# Mutating a minibinder against an Actinoplanes anti-sigma factor antagonist

The target is an anti-sigma factor antagonist from Actinoplanes.

Target sequence: MRITTRHDDDATRLVLAGDLDMATTAVLDDSVTAVLTTTRPRRLVIDAEGLAFCDSSGIHALMRARDRAQRQGTSFVVANPVGIARRTLEITGLLDVLTTATPPAES

Starting binder: MRERAEALAEEIAEKLAKGKFDEETRYLLLQIKSFIEDMIESGIIDGEFWQERFNEIERNFKKIINQ

Folding the sequences together gives this model.
């Protein structure tokens, strides 16, 4: 798992490449922690176009990221899931949840 | 809700043992089962949000095995 961080005006985009599973969820967790504690953007976008696989551990990591962003008032969305990773999100009932942007806090 | 989730995970395990599925379908069923088991273990199965997710998982599982 490799993550490339890109910054826009009020958004940070984490571009995922590879597999999100039990061996790699810490990479995502650490990147999200750094974004939420250092950059503190209004919007956090997880770009999943390069996400090749996502198992149940990966789904939980994405939900943790969503939860942590929401608590801080940062808008969260997963963008561009494809292939088997998309289907895994779909069959667990979380595709629509993760691909719908959460509202940012008013401030 | 815990009893429903445990029963569904057990049913998925039974279908995986007895059923003939292609590799992708077997993978997806395993991910559903693992996700349910994690929900049970973590205790997050309660609450309206997670109950709705479980209902959707159950529907998706039924679609897969009834094809």
């Amino acid at each position: 798992m490799r993550i490339t961080t890109r910054h826009d005006d009020d958004a940070t985009r984490l571009v995922l490449a590879g597999d999100l599973d039990m061996a790699t969820t810490a990479v995502l967790d650490d990147s999200v922690t750094a974004v939420l504690t250092t950059t503190r953007p209004r919007r956090l976008v997880i770009d999943a176009e390069g996400l090749a696989f996502c198992d149940s551990s990966g789904i939980h990591a994405l939900m943790r990221a969503r939860d942590r962003a929401q608590r801080q008032g940062t808008s969260f969305v997963v963008a561009n899931p494809v292939g088997i990773a998309r289907r895994t999100l779909e069959i667990t009932g979380l595709l629509d949840v993760l691909t719908t942007a959460t509202p940012p806090a008013e401030s | 809700m815990r009893e429903r989730a445990e029963a569904l995970a057990e049913e998925i395990a039974e279908k995986l043992a007895k059923g003939k599925f292609d590799e992708e379908t077997r993978y997806l069923l395993l991910q559903i089962k693992s996700f349910i088991e994690d929900m049970i273990e973590s205790g997050i199965i309660d609450g309206e949000f997670w109950q709705e997710r479980f209902n959707e998982i159950e529907r998706n599982f039924k679609k897969i095995i009834n094809q």

Every structure and outcome here is computed, and none has been confirmed by experiment.

## Round 1: S34N, E52A, F54L

Together, S34N, E52A and F54L make for a better predicted binder than the starting design. On binder helix 2, N34 only grazes target S56, as serine did, while positions 52 and 54 on helix 3 make no lasting target contact. Elsewhere, binder L28 gains contact with target T88, and binder R53 leaves target V97. These shifts do not clearly explain the gain. The variant becomes the parent, the design on which new mutations are made.

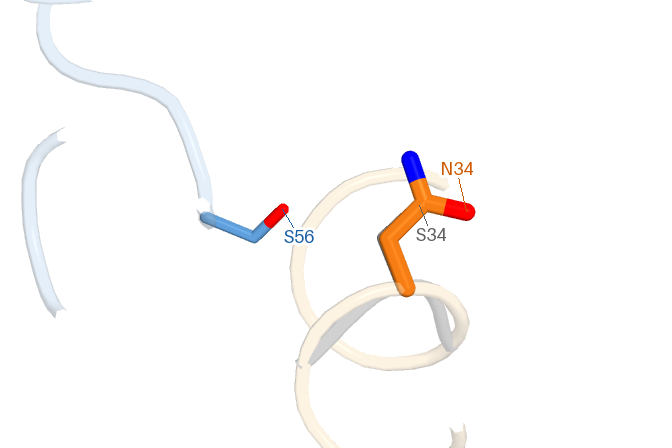
S34N beside target S56, with the old side chain gray, the new one orange and the target blue. Only one of the repeated predictions is pictured each time, with dashes for its possible hydrogen bonds; the text counts only contacts that most of the models share.

## Round 2: F49E, W50G

Our model estimates that F49E and W50G leave binding about the same. On binder helix 3, F49 rests against target M63 and V97, whereas glutamate only brushes target M63 and L94. Glycine gives up the tryptophan's light touch on target M63. Binder R53 gains a hydrogen bond to the backbone of target T92, which may compensate, or the two rings may simply contribute little. The parent stays.

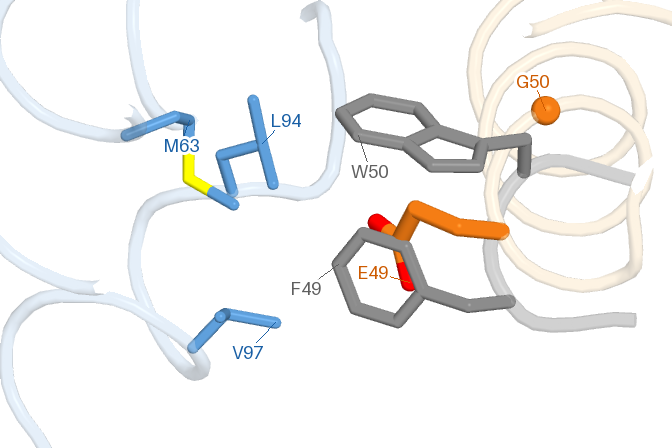
F49E and W50G with target M63, L94 and V97.

## Round 3: A9V, I36V, K62I, I64L

Following A9V, I36V, K62I and I64L, the complex is predicted to be more stable. Only binder position 64, on helix 3, reaches the target, trading a faint contact with target I91 for one with target R87. Binder Y27 picks up target F53, while binder L28 loses target T88. Altered packing within the binder might help, but no single mutation can be credited. All four carry forward.

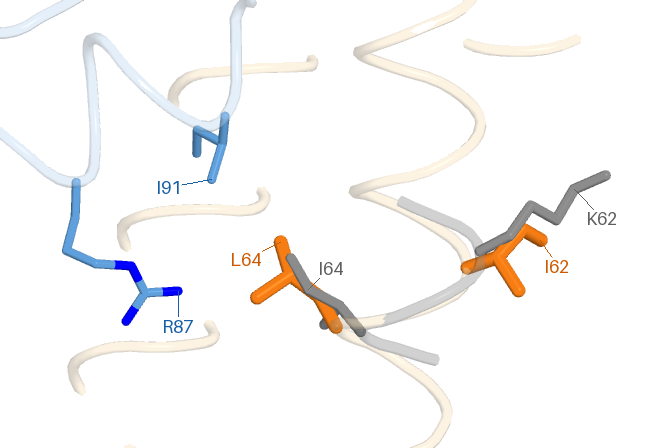
I64L and K62I with target R87 and I91.

## Round 4: Q31L, E56Y, N60L

The binding prediction for Q31L, E56Y and N60L is a large loss. In the parent, Q31 on helix 2 lies against target D55 and T88 and hydrogen-bonds to the backbone of target S56. On helix 3, binder E56 meets target G93, and binder N60 bonds to the backbone of target I91. Leucine side chains cannot form either bond, a plausible cause, although the variant cannot be placed reliably on the target. It is dropped.

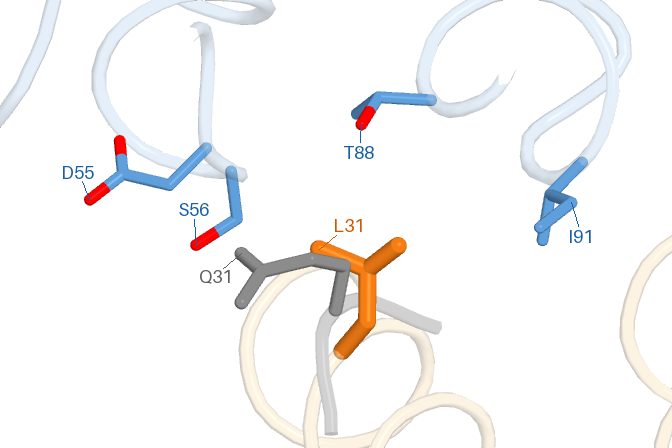
Q31L with target D55, S56, T88 and I91.

## Round 5: E24Q, F49H, R53K

E24Q, F49H and R53K make for a far worse binder in the prediction. On helix 2, glutamine reduces the salt bridge between binder E24 and target R87 to a neutral hydrogen bond. On helix 3, binder H49 loses target M63, L94 and V97, while binder K53 keeps the backbone bond to target G93 but loses target L94. Since round 2 tolerates replacing binder F49, the changes at 24 and 53 are the likelier causes. The parent stays.

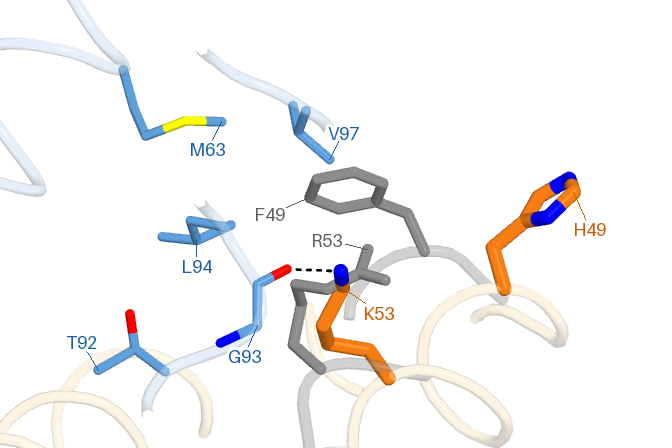
R53K and F49H with target M63, T92, G93, L94 and V97.

## Round 6: Y27I

Our model estimates that Y27I boosts binding. On binder helix 2, tyrosine contacts target F53 and I84 and hydrogen-bonds to the backbone of target C54. Isoleucine keeps only the hydrophobic contact with target I84. Binder Q31 takes over the contacts with target F53 and C54 and adds a hydrogen bond to target T88, giving up its bond to target S56. The smaller side chain apparently makes room for its neighbor to reach this target loop. Y27I carries forward.

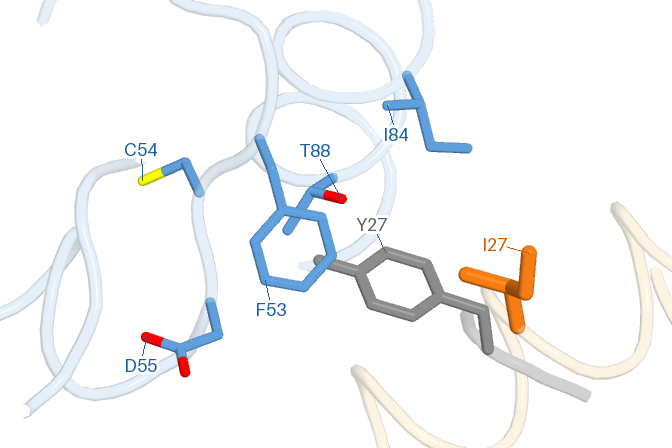
Y27I with target F53, C54, D55, I84 and T88.

## Round 7: A17K, F61Y

Following A17K and F61Y, the modelled complex is about equally stable. Neither position, on binder helices 1 and 3 respectively, engages the target before or after. Binder N60 gains a hydrogen bond to the backbone of target E90, while binder Q31 loses its bond to target T88, perhaps an even trade. Neither mutation is kept.

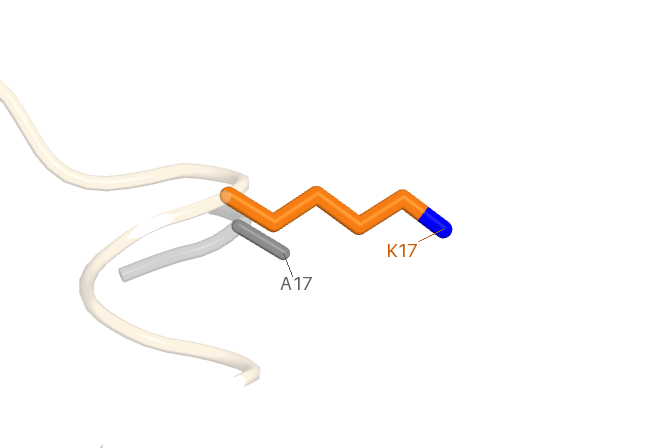
A17K, with no target residue near enough to draw.

## Round 8: K18H, L30T

The binding prediction for K18H and L30T is essentially no change. Binder positions 18, on helix 1, and 30, on helix 2, hold no lasting target contact with either side chain, which probably explains the tolerance. The parent stays.

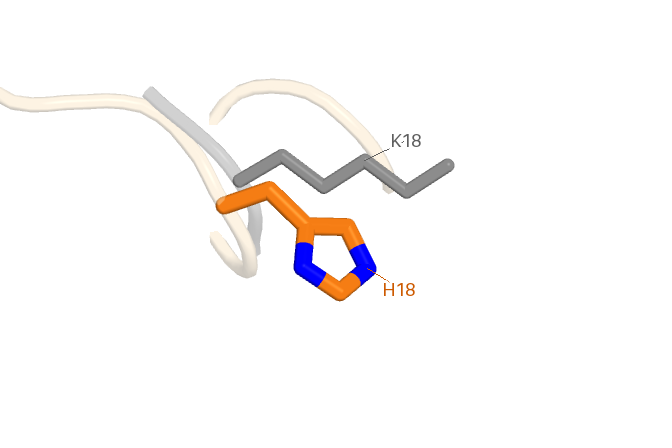
K18H, with no target residue close enough to show.

## Round 9: E24A, N34S, F35N

Against the target, E24A, N34S and F35N make for a far worse predicted binder. In the parent, F35 on helix 2 nestles among target S56, I59, H60, T92 and L94. Small, polar asparagine is a poor match for this partly hydrophobic pocket, and E24A removes the charge that pairs with target R87. N34S merely restores the starting residue. The first two changes are the likely culprits, but the model finds no dependable binding arrangement to inspect. All three are dropped.

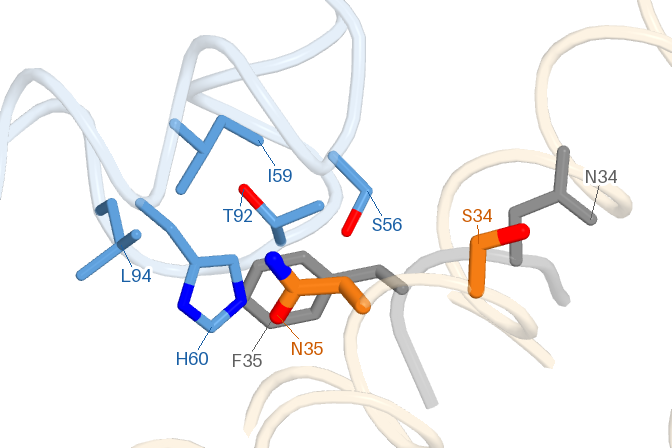
F35N and N34S with target S56, I59, H60, T92 and L94.

## Round 10: I27T, L28F, N34M, R53A

Our model estimates that I27T, L28F, N34M and R53A sharply diminish binding. Binder L28, on helix 2, spans target I84, R87 and I91, but the bulkier phenylalanine retains only R87. Binder T27 loses target I84, binder M34 has no lasting contact, and binder A53 gives up target G93 and L94.

The binder also shifts, stripping contacts from its Q31 and bringing its D38 near the like-charged target D55. Lost hydrophobic packing and charge repulsion may both contribute. The parent stays.

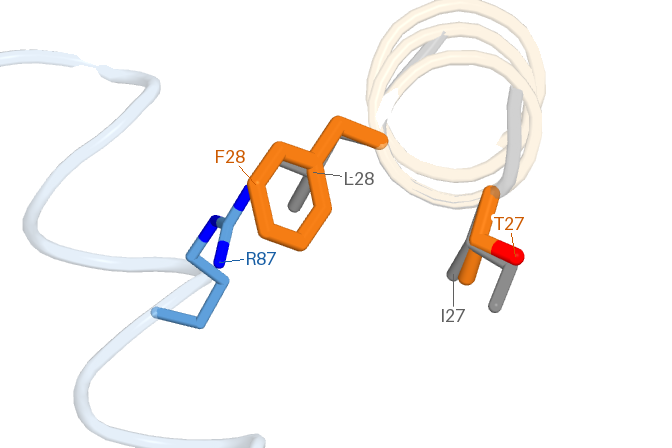
L28F and I27T with target R87, the old binder laid onto the new pose.

## Round 11: A17K, G19E

Following A17K and G19E, the complex is expected to be about as stable as the parent's. The new charges sit on binder helix 1 and the loop after it, apparently too far from the target to matter. Neither is kept.

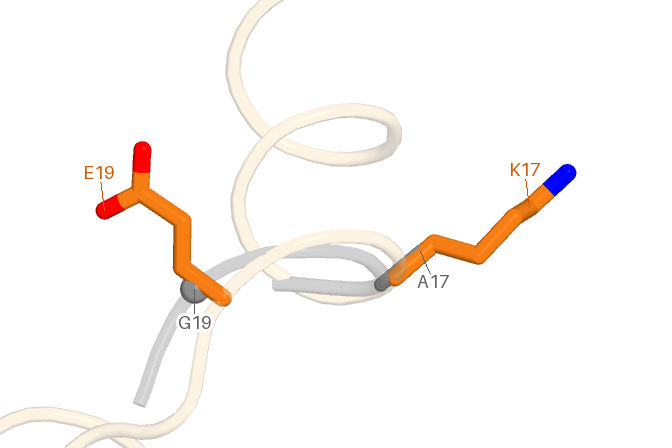
A17K and G19E, with no target residue near enough to draw.

## Round 12: E24K, F35W, R53D, E56K

The binding prediction for E24K, F35W, R53D and E56K is a large loss. E24K puts a positive charge where the parent pairs with target R87, and R53D and E56K reverse two charges beside target G93. Tryptophan may also overfill the pocket that holds binder F35. These explanations rest on the parent's contacts, because the variant's placement is uncertain. It is dropped.

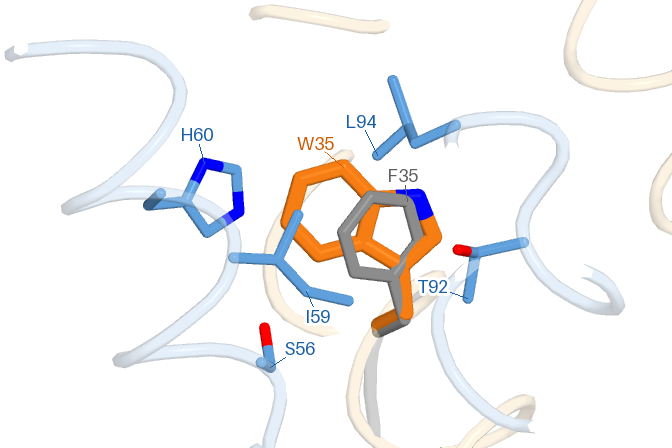
F35W with target S56, I59, H60, T92 and L94, the variant laid onto the parent's pose.

## Round 13: F35L, V36L

F35L and V36L make for a roughly unchanged binder in the prediction. Binder L35 keeps target S56, I59 and T92 but loses H60 and L94, while binder position 36 stays out of contact. Binder D38 now leans on target H60, and binder Q31 loses its hydrogen bonds to target C54 and T88. A hydrophobic side chain without a ring thus seems sufficient at 35, at least alongside V36L. The parent stays.

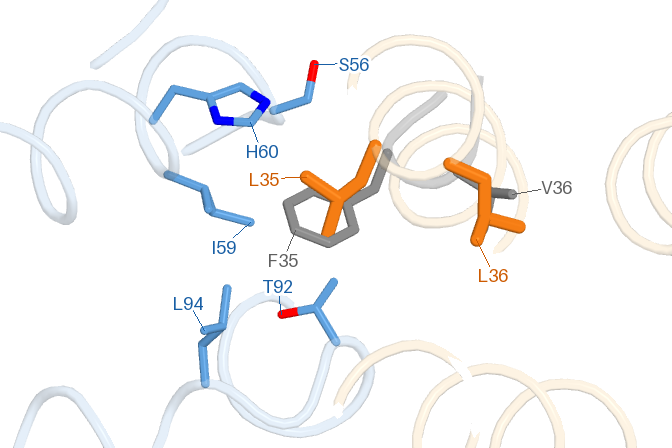
F35L and V36L with target S56, I59, H60, T92 and L94.

## Round 14: Q31Y, N60M

Our model estimates that Q31Y and N60M greatly weaken binding. The parent's Q31 hydrogen-bonds to target T88 and the backbone of target C54, and its N60 to the backbone of target I91. Tyrosine may be too bulky for the first site, and methionine cannot donate a hydrogen bond at the second. As in round 4, no reliable complex emerges, and the two positions cannot be judged separately. Both mutations are dropped.

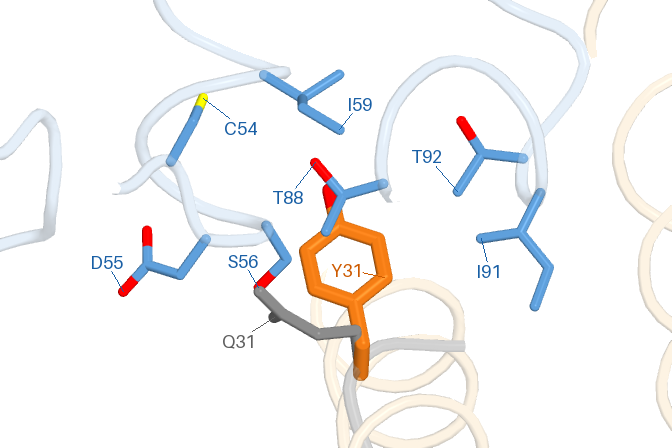
Q31Y with target C54, D55, S56, I59, T88, I91 and T92.

## Round 15: K15R, N55L

Following K15R and N55L, the modelled complex is more stable. Neither position, on binder helices 1 and 3 respectively, engages the target, and the only new contact is between binder W50 and target H60. Leucine favors helices more than asparagine does and might steady helix 3, but the contacts leave the cause open. Both mutations carry forward.

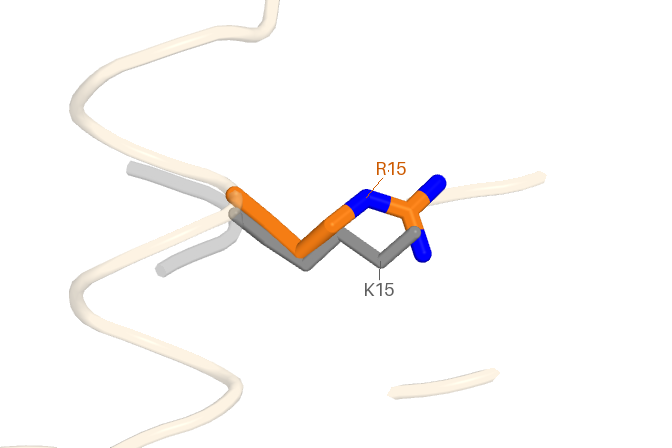
K15R, with no target residue close enough to show.

## Round 16: L28E, F35Y, D38L

The binding prediction for L28E, F35Y and D38L is a heavy loss. Binder E28 forms a salt bridge with target R87, but binder E24 loses its own, and binder positions 24, 27 and 28 all let go of target I84. Binder Y35 loses target H60. Further along helix 2, D38L exchanges a hydrogen bond to target S56 for packing against target S56 and H60. The new charge at 28 plausibly disrupts a hydrophobic patch while only relocating a salt bridge. The parent stays.

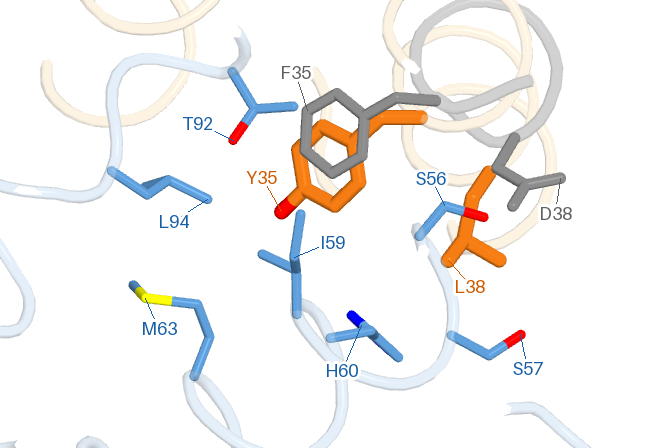
F35Y and D38L with target S56, S57, I59, H60, M63, T92 and L94.

## Round 17: I44L

I44L makes for an essentially unchanged predicted binder. In the loop between binder helices 2 and 3, both side chains only skim target H60, so their different branching seems unimportant. The mutation is not kept.

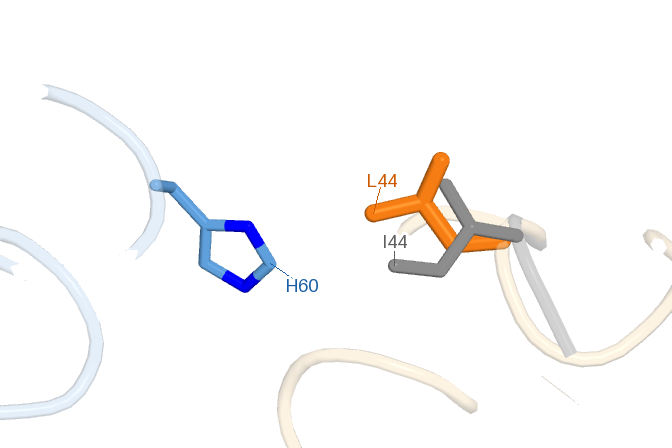
I44L beside target H60.

## Round 18: Q31R, F35A, I44E

Our model estimates that Q31R, F35A and I44E strongly diminish binding. Binder R31 still lies against target F53, D55 and T88 but forms neither of glutamine's hydrogen bonds. Binder A35 reaches only target T92, and binder positions 44 and 50 lose touch with target H60. Because round 13 tolerates losing the same hydrogen bonds, the emptied pocket may be the larger problem. The parent stays.

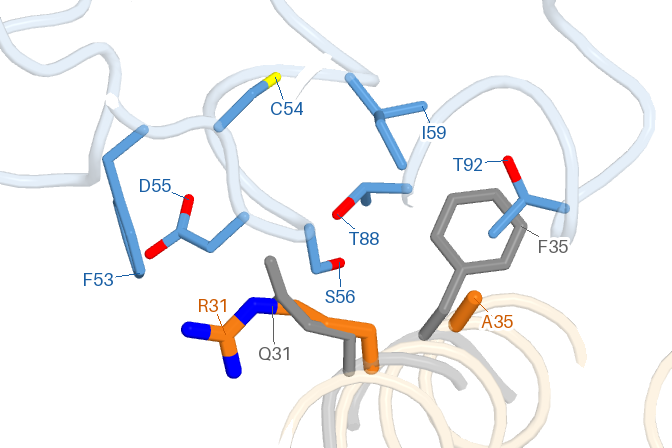
Q31R and F35A with target F53, C54, D55, S56, I59, T88 and T92.

## The final design

The best design comes from round 15 and is predicted to bind far better than the start, with a confidently modelled interface. It carries A9V, K15R, Y27I, S34N, I36V, E52A, F54L, N55L, K62I and I64L.

Final binder: MRERAEALVEEIAERLAKGKFDEETRILLLQIKNFVEDMIESGIIDGEFWQARLLEIERNFIKLINQ

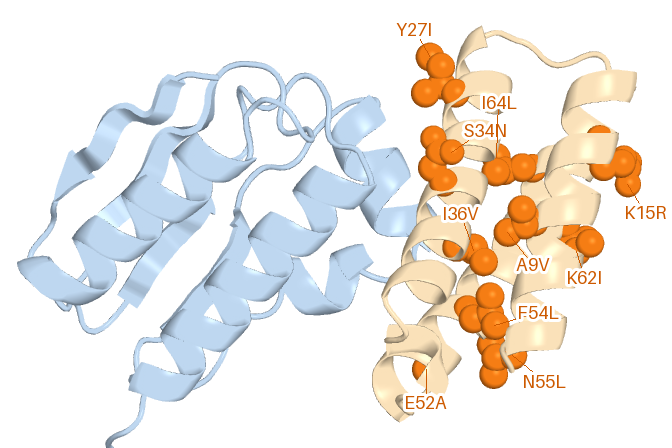
The final complex, with the target pale blue, the binder pale orange and side chains that differ from the start as orange spheres.

## What this target wants from a binder

On binder helix 2, the predictions favor an acidic residue at 24 to pair with target R87, and aliphatic residues at 27, 28 and 32 to cover target I84 and I91. They favor glutamine at binder position 31, beside target C54 and T88, and phenylalanine or leucine at binder position 35, against target I59 and T92.

On binder helix 3, they favor R53 and N60 as hydrogen-bond donors to the target backbone at G93 and I91. The binder's aromatic pair at 49 and 50 appears replaceable.

The predictions argue against removing or reversing the binder's charges at 24 and 53, placing charge or extra bulk at 28, making 35 tiny, polar or oversized, and replacing the amides at 31 and 60. These warnings are inferences from grouped mutations. The only gain traced to a single mutation is Y27I, which suggests that a smaller side chain can help by letting its neighbor fit the target.